Minibinder mutations against ribonuclease VapC

The target was ribonuclease VapC, the toxin component of a family of prokaryotic toxin–antitoxin systems.

Target sequence: MASASPARIYVDSSVLVAAFATDDERRPKVSAWLPVVLDRLATSSLSEVEVIRALARRATPPSLLADADELLDQIWLLDVTTDIREAAIAVRPTILRSLDALHVATAVQAGAEDFATFDQRQGVAAEEMGLRLVSPALR

Starting binder, 74 residues: RRRYYSEEDFRERRIRLRIIFLRILLKNEDAIEDFLEMAEEGEFYPENDPFLKILMTLFELALAYRKEVEEDQQ

This is the structural model for those sequences.
């Protein structure tokens, strides 16, 4: 009798970085958005690498790095499987960087209906695959 | 084993996830009004999520109380 499970929102690393980077002007809006969608979040295991490395390059305080690491431990991380790699090869346009194509393919594999990114090329590719773009920083 | 998603694992960790997001939100005080606005719109909000309802109520009360204190002190 519970309603159907809410649709999954795939978030790429750019959204997750913005939540923790103290020098990112989008941080307040992403921080406000994450609790609203907390049970729906999915991302790639690639995001662990991308987020932690990006935050380190921006001199993020250790306590915020720990929060980011803990968040990544609690949300749905999809591994980069053979099926995802094969799907990523087919993502268009081919000018899209390989990691961006992997994020789009992962979102499709996760069964996500919604895709959140601050990368415009990745967003266009996700829409072409049938995903709905959501923008936590643009009201 | 390193986490890949299962529904049981996600449900068991729901409280921890909510605490993490609460910490993120409270470390960005300017985001509280944006949170209330986004939660009221309901577009991303799972129907009848009791955590979000309680959080919205608590933040609305906290903002109302802070306004009264500021008015009394001015």
């Amino acid at each position: 009798m519970a309603s159907a499970s809410p649709a999954r929102i795939y978030v790429d690393s750019s959204v997750l970085v913005a939540a923790f980077a103290t020098d990112d002007e989008r941080r307040p809006k992403v921080s406000a958005w994450l609790p609203v969608v907390l049970d729906r979040l999915a991302t790639s295991s690639l995001s662990e690498v991308e987020v932690i490395r990006a935050l380190a390059r921006r001199a993020t305080p250790p306590s915020l790095l720990a929060d980011a690491d803990e968040l990544l431990d609690q949300i749905w991380l999809l591994d980069v499987t053979t099926d995802i790699r094969e799907a990523a090869i087919a993502v268009r346009p081919t000018i899209l960087r390989s990691l961006d194509a992997l994020h789009v393919a992962t979102a499709v594999q996760a069964g996500a209906e919604d895709f959140a990114t601050f990368d415009q090329r990745q967003g266009v590719a996700a829409e072409e695959m049938g995903l709905r773009l959501v923008s936590p920083a643009l009201r | 084993r390193r986490r890949y998603y299962s529904e049981e694992d996600f449900r068991e960790r729901r409280i921890r996830l909510r605490i993490i997001f609460l910490r993120i939100l409270l470390k960005n005080e300017d985001a509280i009004e944006d949170f209330l606005e986004m939660a009221e719109e309901g577009e991303f909000y799972p129907e009848n999520d009791p955590f979000l309802k309680i959080l919205m109520t608590l933040f609305e009360l906290a903002l109302a109380y802070r306004k009264e204190v500021e008015e009394d002190q001015q």

The site was largely helical, spanning target F20, R27 to D39 and L64 to D79, with R139 alongside. All structures and changes in binding were computed, and none was checked by measurement. Every mutation was in the binder, and the starting design, which could not be placed reliably on the target, served as the first lead.

1. Y5N replaced an aromatic loop residue, whose contacts were unknown, with a small amide. Were the binder to take it on, the predicted result would be essentially no change in binding. The placement stayed uncertain, and the mutation was not kept.

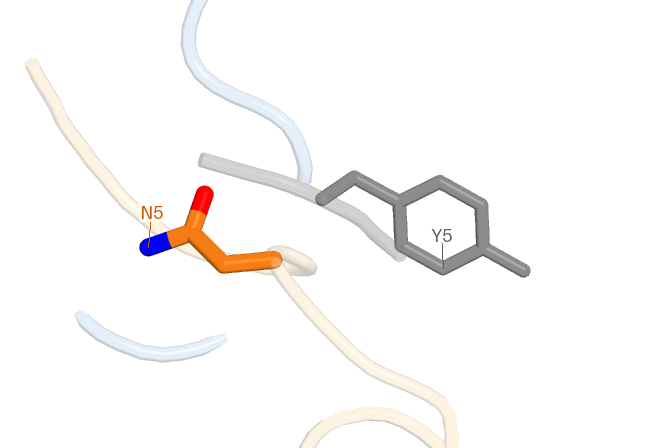
Y5N with no target residue nearby, in the colours used for all close-ups: old side chain gray, new one orange, target residues blue. Only one of the repeated predictions is pictured each time, with dashes for its possible hydrogen bonds; a bond that most other predictions lack is treated as absent in the text.

2. R14Y+F44Q removed a charge from helix 1 and a ring from a loop, neither with known partners. Introduced into this binder, the pair was a predicted setback. No dependable model existed to explain this, and both were dropped.

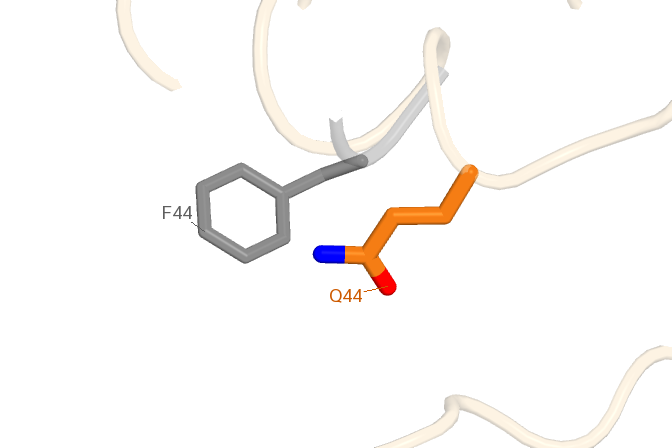
F44Q, with no target residue close enough to draw.

3. A31V+A39D+D49L changed two helix 2 alanines and a loop aspartate, all without assignable contacts. Once these were introduced, the modelled interaction persisted much as before. The binder still had no settled position, and the lead stood.

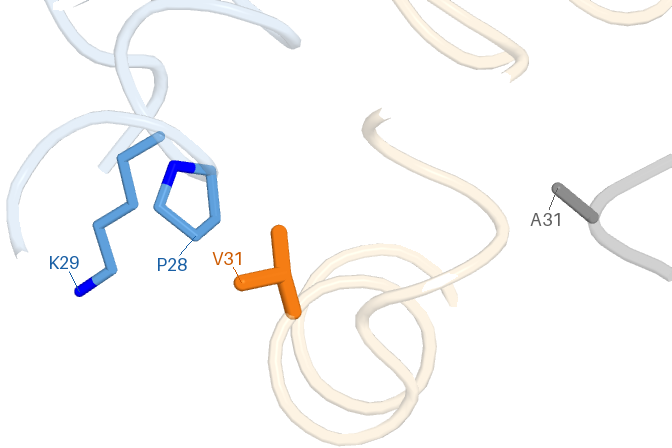
A31V with target P28 and K29.

4. F21Y added a hydroxyl to a helix 1 ring whose partners were undefined. The expected result was a loss of binding. A hydroxyl is costly to bury, but the uncertain placement left that explanation untested, and F21 stayed.

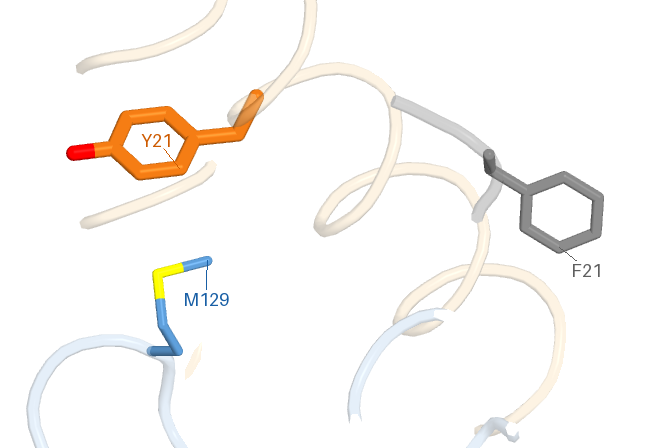
F21Y with target M129.

5. D34F exchanged a helix 2 carboxylate, also without known contacts, for an aromatic ring. It was a predicted improvement for binding. The binder now had a credible position, with F34 against target P28 and K29. The proline ring and the hydrocarbon stem of lysine probably gave phenylalanine a nonpolar surface to rest on. This became the current lead.

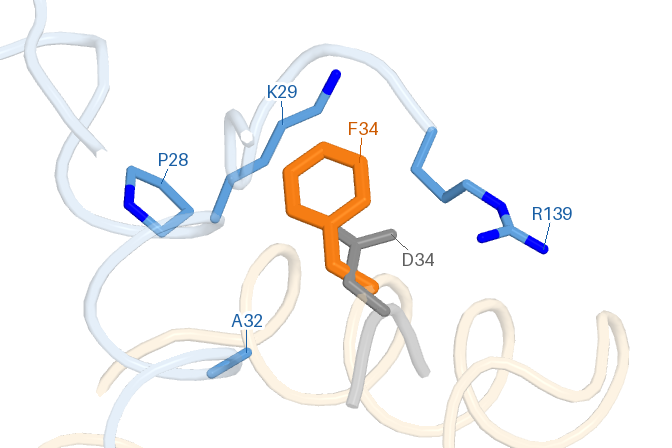
D34F with target P28, K29, A32 and R139.

6. R13Y+R14N removed neighbouring helix 1 arginines. R13 had formed salt bridges with target E70 and D73 and a backbone hydrogen bond to Q74, while R14 lay against target L38, paired with D39 and hydrogen-bonded to Q74. With both introduced, the computed interaction remained about the same. Y13 only grazed target Q74, and N14 target D39. The binder shifted, bringing its Y5, F10 and R16 to target W76, I75 and Q74 respectively, which may have offset the lost contacts. Neither mutation was kept.

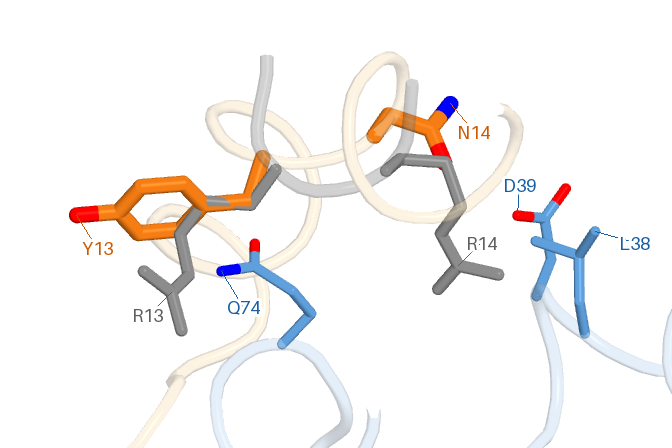
R13Y and R14N with target L38, D39 and Q74.

7. Y4E+R14M+I24L altered a loop tyrosine with no lasting contact, the arginine engaging target L38, D39 and Q74, and a helix 1 isoleucine that skimmed target F20, R27 and S31. The predicted result was improved binding. E4 stayed clear of the target, M14 lay on target L38 and D39, and L24 settled against target F20. Binder F10 and F21 gained contact with target D39 and L38 respectively, although binder R13 lost its salt bridges. Better nonpolar fit along helix 1 plausibly outweighed the lost charge pairs, but no single mutation could be credited. All three entered the current lead.

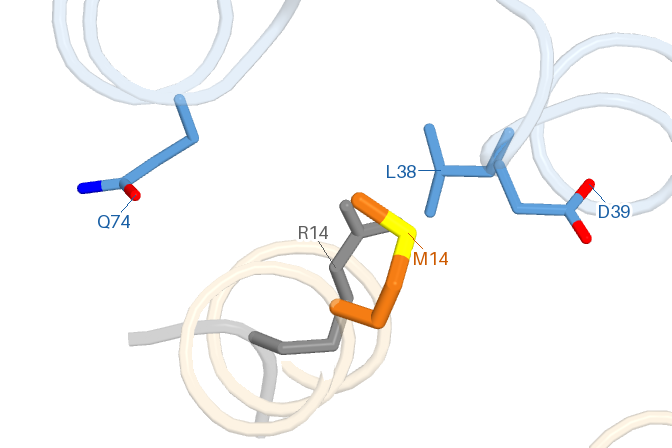
R14M with target L38, D39 and Q74.

8. N28D charged a loop residue that had brushed target P28. It was a neutral change for predicted binding. D28 touched target P28 and S31 only lightly, perhaps too little to matter, and binder E43 lost its salt bridge with target R139. The lead was unchanged.

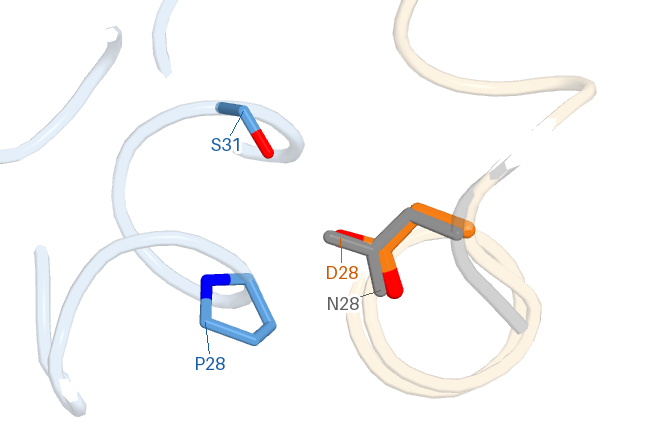
N28D with target P28 and S31.

9. F10R+M38L replaced the helix 1 ring resting on target D39 and the helix 2 methionine covering target A32 and W33. Once they were introduced, the modelled interaction weakened sharply. R10 found no steady partner, despite the acid that F10 had touched. L38 met target W33 and V36 but left A32, and the binder shifted. Lost packing at either position could have been responsible, and both mutations were discarded.

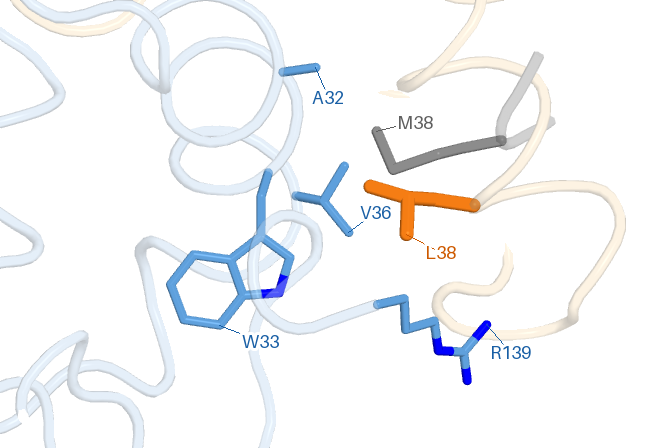
M38L with target A32, W33, V36 and R139.

10. E41A removed a helix 2 glutamate that had paired with target R139. The expected result was no real change in binding. A41 made no lasting contact, suggesting that the salt bridge had been worth little, as is common for charges exposed to water. The current lead kept E41.

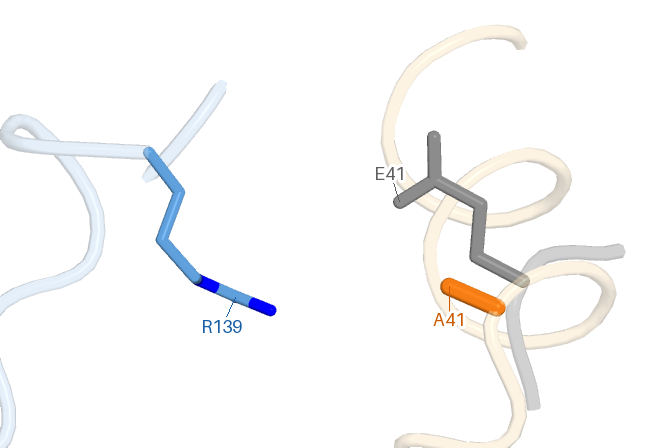
E41A with target R139.

11. F44Y added a hydroxyl to the loop ring lying on target V36. It was a large predicted setback. Y44 reached target W33 and V134 as well as V36, but binder F10 and L25 lost target D39 and S31 respectively, while contacts formed elsewhere on helix 1. The hydroxyl may have suited these nonpolar neighbours poorly and disturbed the wider fit. F44 was retained.

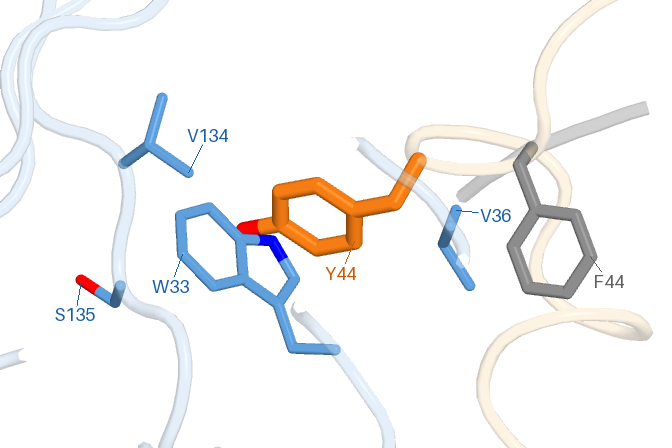
F44Y with target W33, V36, V134 and S135.

12. F35I put a β-branched side chain in place of the helix 2 ring covering target A32 and V36. With it introduced, the computed interaction weakened greatly, and the binder could no longer be placed reliably. Isoleucine, though hydrophobic, probably lacked the reach and flat face needed to cover these small residues. F35 stayed.

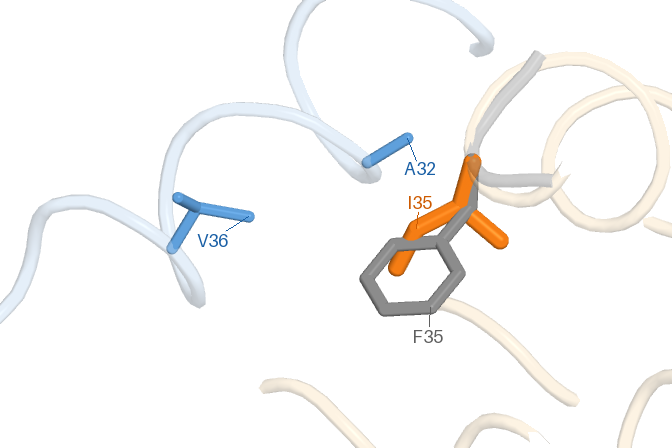
F35I with target A32 and V36.

13. N28D+D30E changed the loop asparagine skimming target P28 and lengthened the helix 2 aspartate lying against that same proline. The predicted result was an improvement in binding. D28 lightly touched target P28 and S31, and E30 remained on P28. Since N28D alone had been neutral, the gain probably came from D30E or from the combination. The contacts did not show why, though glutamate generally suits a helix better than aspartate. Both joined the current lead.

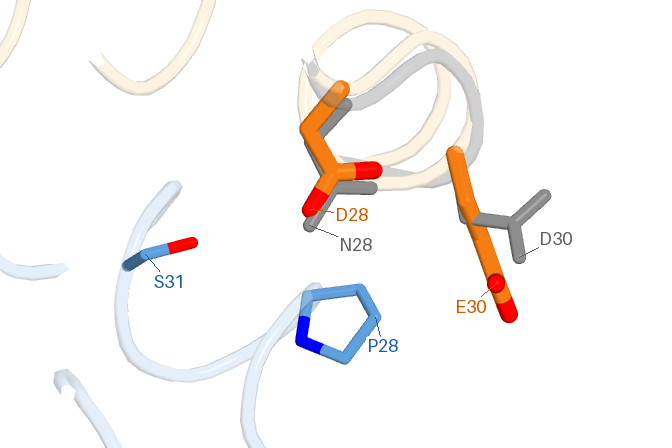
N28D and D30E with target P28 and S31.

14. R1K swapped the N-terminal arginine, which had paired with target E48 and D73, for another positive residue. It was about neutral for predicted binding. K1 made a backbone hydrogen bond to target D79 in place of those salt bridges, suggesting an adaptable terminus. It was not adopted.

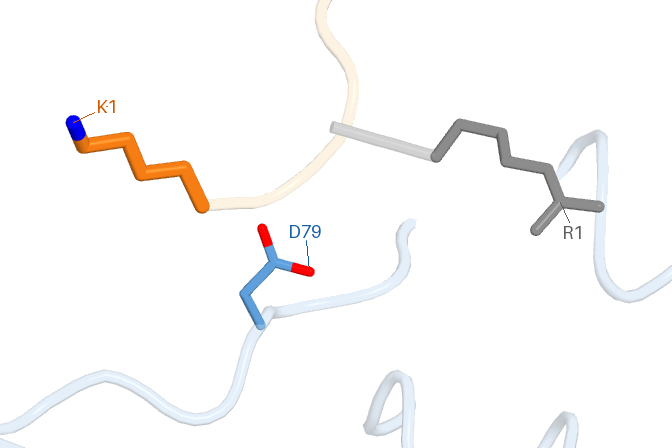
R1K with target D79.

15. R2M+F35P changed a loop arginine that had grazed target L77 and the ring on target A32 and V36. Once they were introduced, the modelled interaction weakened severely and the placement became uncertain. Proline removes the aromatic face and tends to break helices, so F35P was the likelier cause, consistent with trial 12, although R2M was not tested alone. Both were dropped.

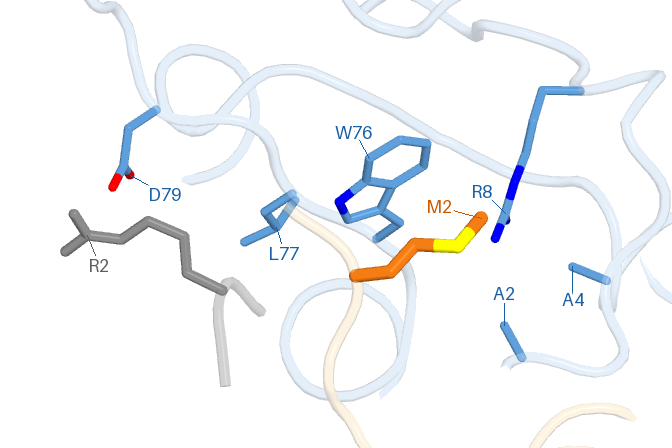
R2M with target A2, A4, R8, W76, L77 and D79.

16. F59L shrank a helix 3 residue that had no steady contact with the target. The expected result was improved binding. L59 also stayed out of the interface, while binder L17 gained contact with target E70. An adjustment in the binder's own packing was possible, but the contacts gave no clear explanation. This became the current lead.

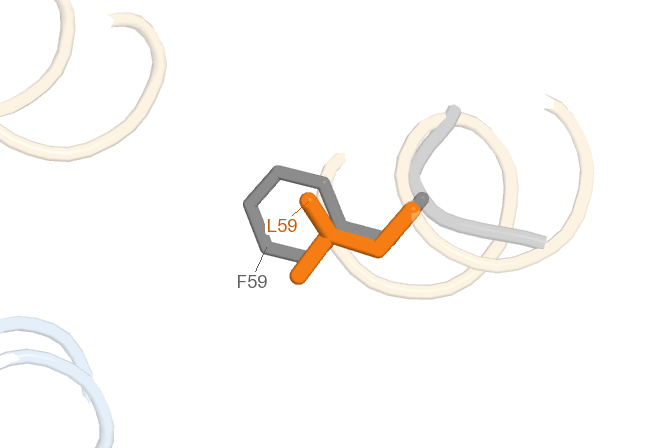
F59L, with no target residue close enough to draw.

17. M38L, now on its own, replaced the methionine spanning target A32 and W33. It was a predicted setback. L38 held target W33 but again lost A32, suggesting that the longer, flexible methionine covered this surface better. The loss was smaller than in trial 9, hinting that F10R had added to it there, although the lead had since changed. M38 was retained.

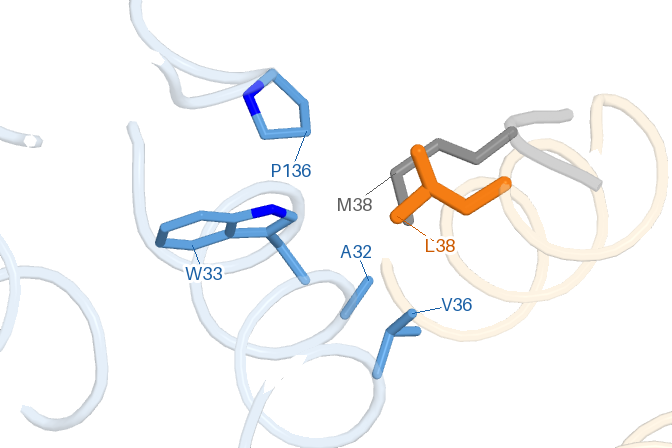
M38L with target A32, W33, V36 and P136.

18. I20H placed a polar ring on helix 1, where isoleucine had lain against target D67 and E70. With it introduced, the computed interaction weakened drastically. H20 touched target F20 and hydrogen-bonded to D67, but the binder shifted, separating its R13 from target Q74 and its M14 from target D39. The new contacts apparently did not repay that displacement, and I20 stayed.

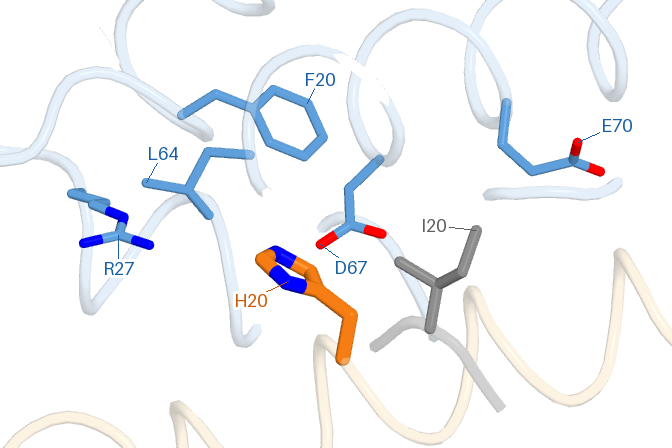
I20H with target F20, R27, L64, D67 and E70.

The best design was the lead from trial 16, carrying Y4E+R14M+I24L+N28D+D30E+D34F+F59L. It was predicted to bind far better than the start, with a confidently modelled interface.

Final binder: RRREYSEEDFRERMIRLRIIFLRLLLKDEEAIEFFLEMAEEGEFYPENDPFLKILMTLLELALAYRKEVEEDQQ

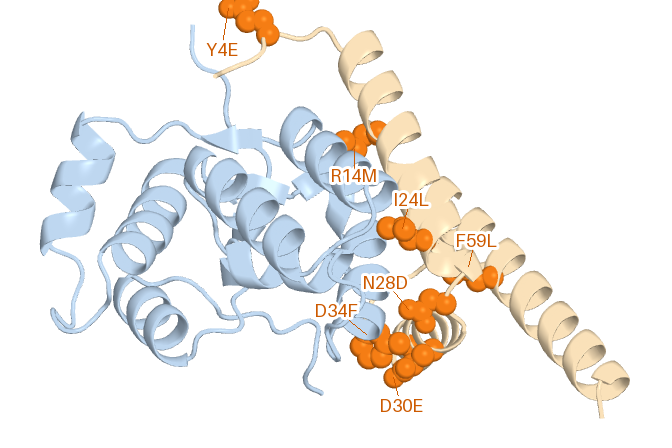
The final complex, with the target pale blue, the binder pale orange and side chains that differ from the start as orange spheres.

The predictions favored a largely nonpolar face built from binder helices 1 and 2. On helix 2, they favored phenylalanine at 34 against target K29, phenylalanine at 35 over target A32 and V36, and methionine at 38 across target A32 and W33, with loop F44 also on target V36. On helix 1, binder F21 met target L34, P35, L38 and L71, flanked by nonpolar F10, M14, L17, I20, L24 and L25, most of which were never tested singly.

Around this face, binder R3, R16 and R23 paired with target D73, E70 and D67 respectively, and binder R13 hydrogen-bonded to target Q74. Acidic binder D28 and E30 were favored together beside target P28, as was leucine at 59, away from the interface. The salt bridges of binder R1 and E41 appeared dispensable.

The predictions disfavored hydroxyls on binder rings 21 and 44, isoleucine and probably proline at 35, leucine at 38, histidine at 20 and possibly arginine at 10. Preserving the nonpolar fit appeared to matter more than adding polar contacts, even beside the target's acidic residues.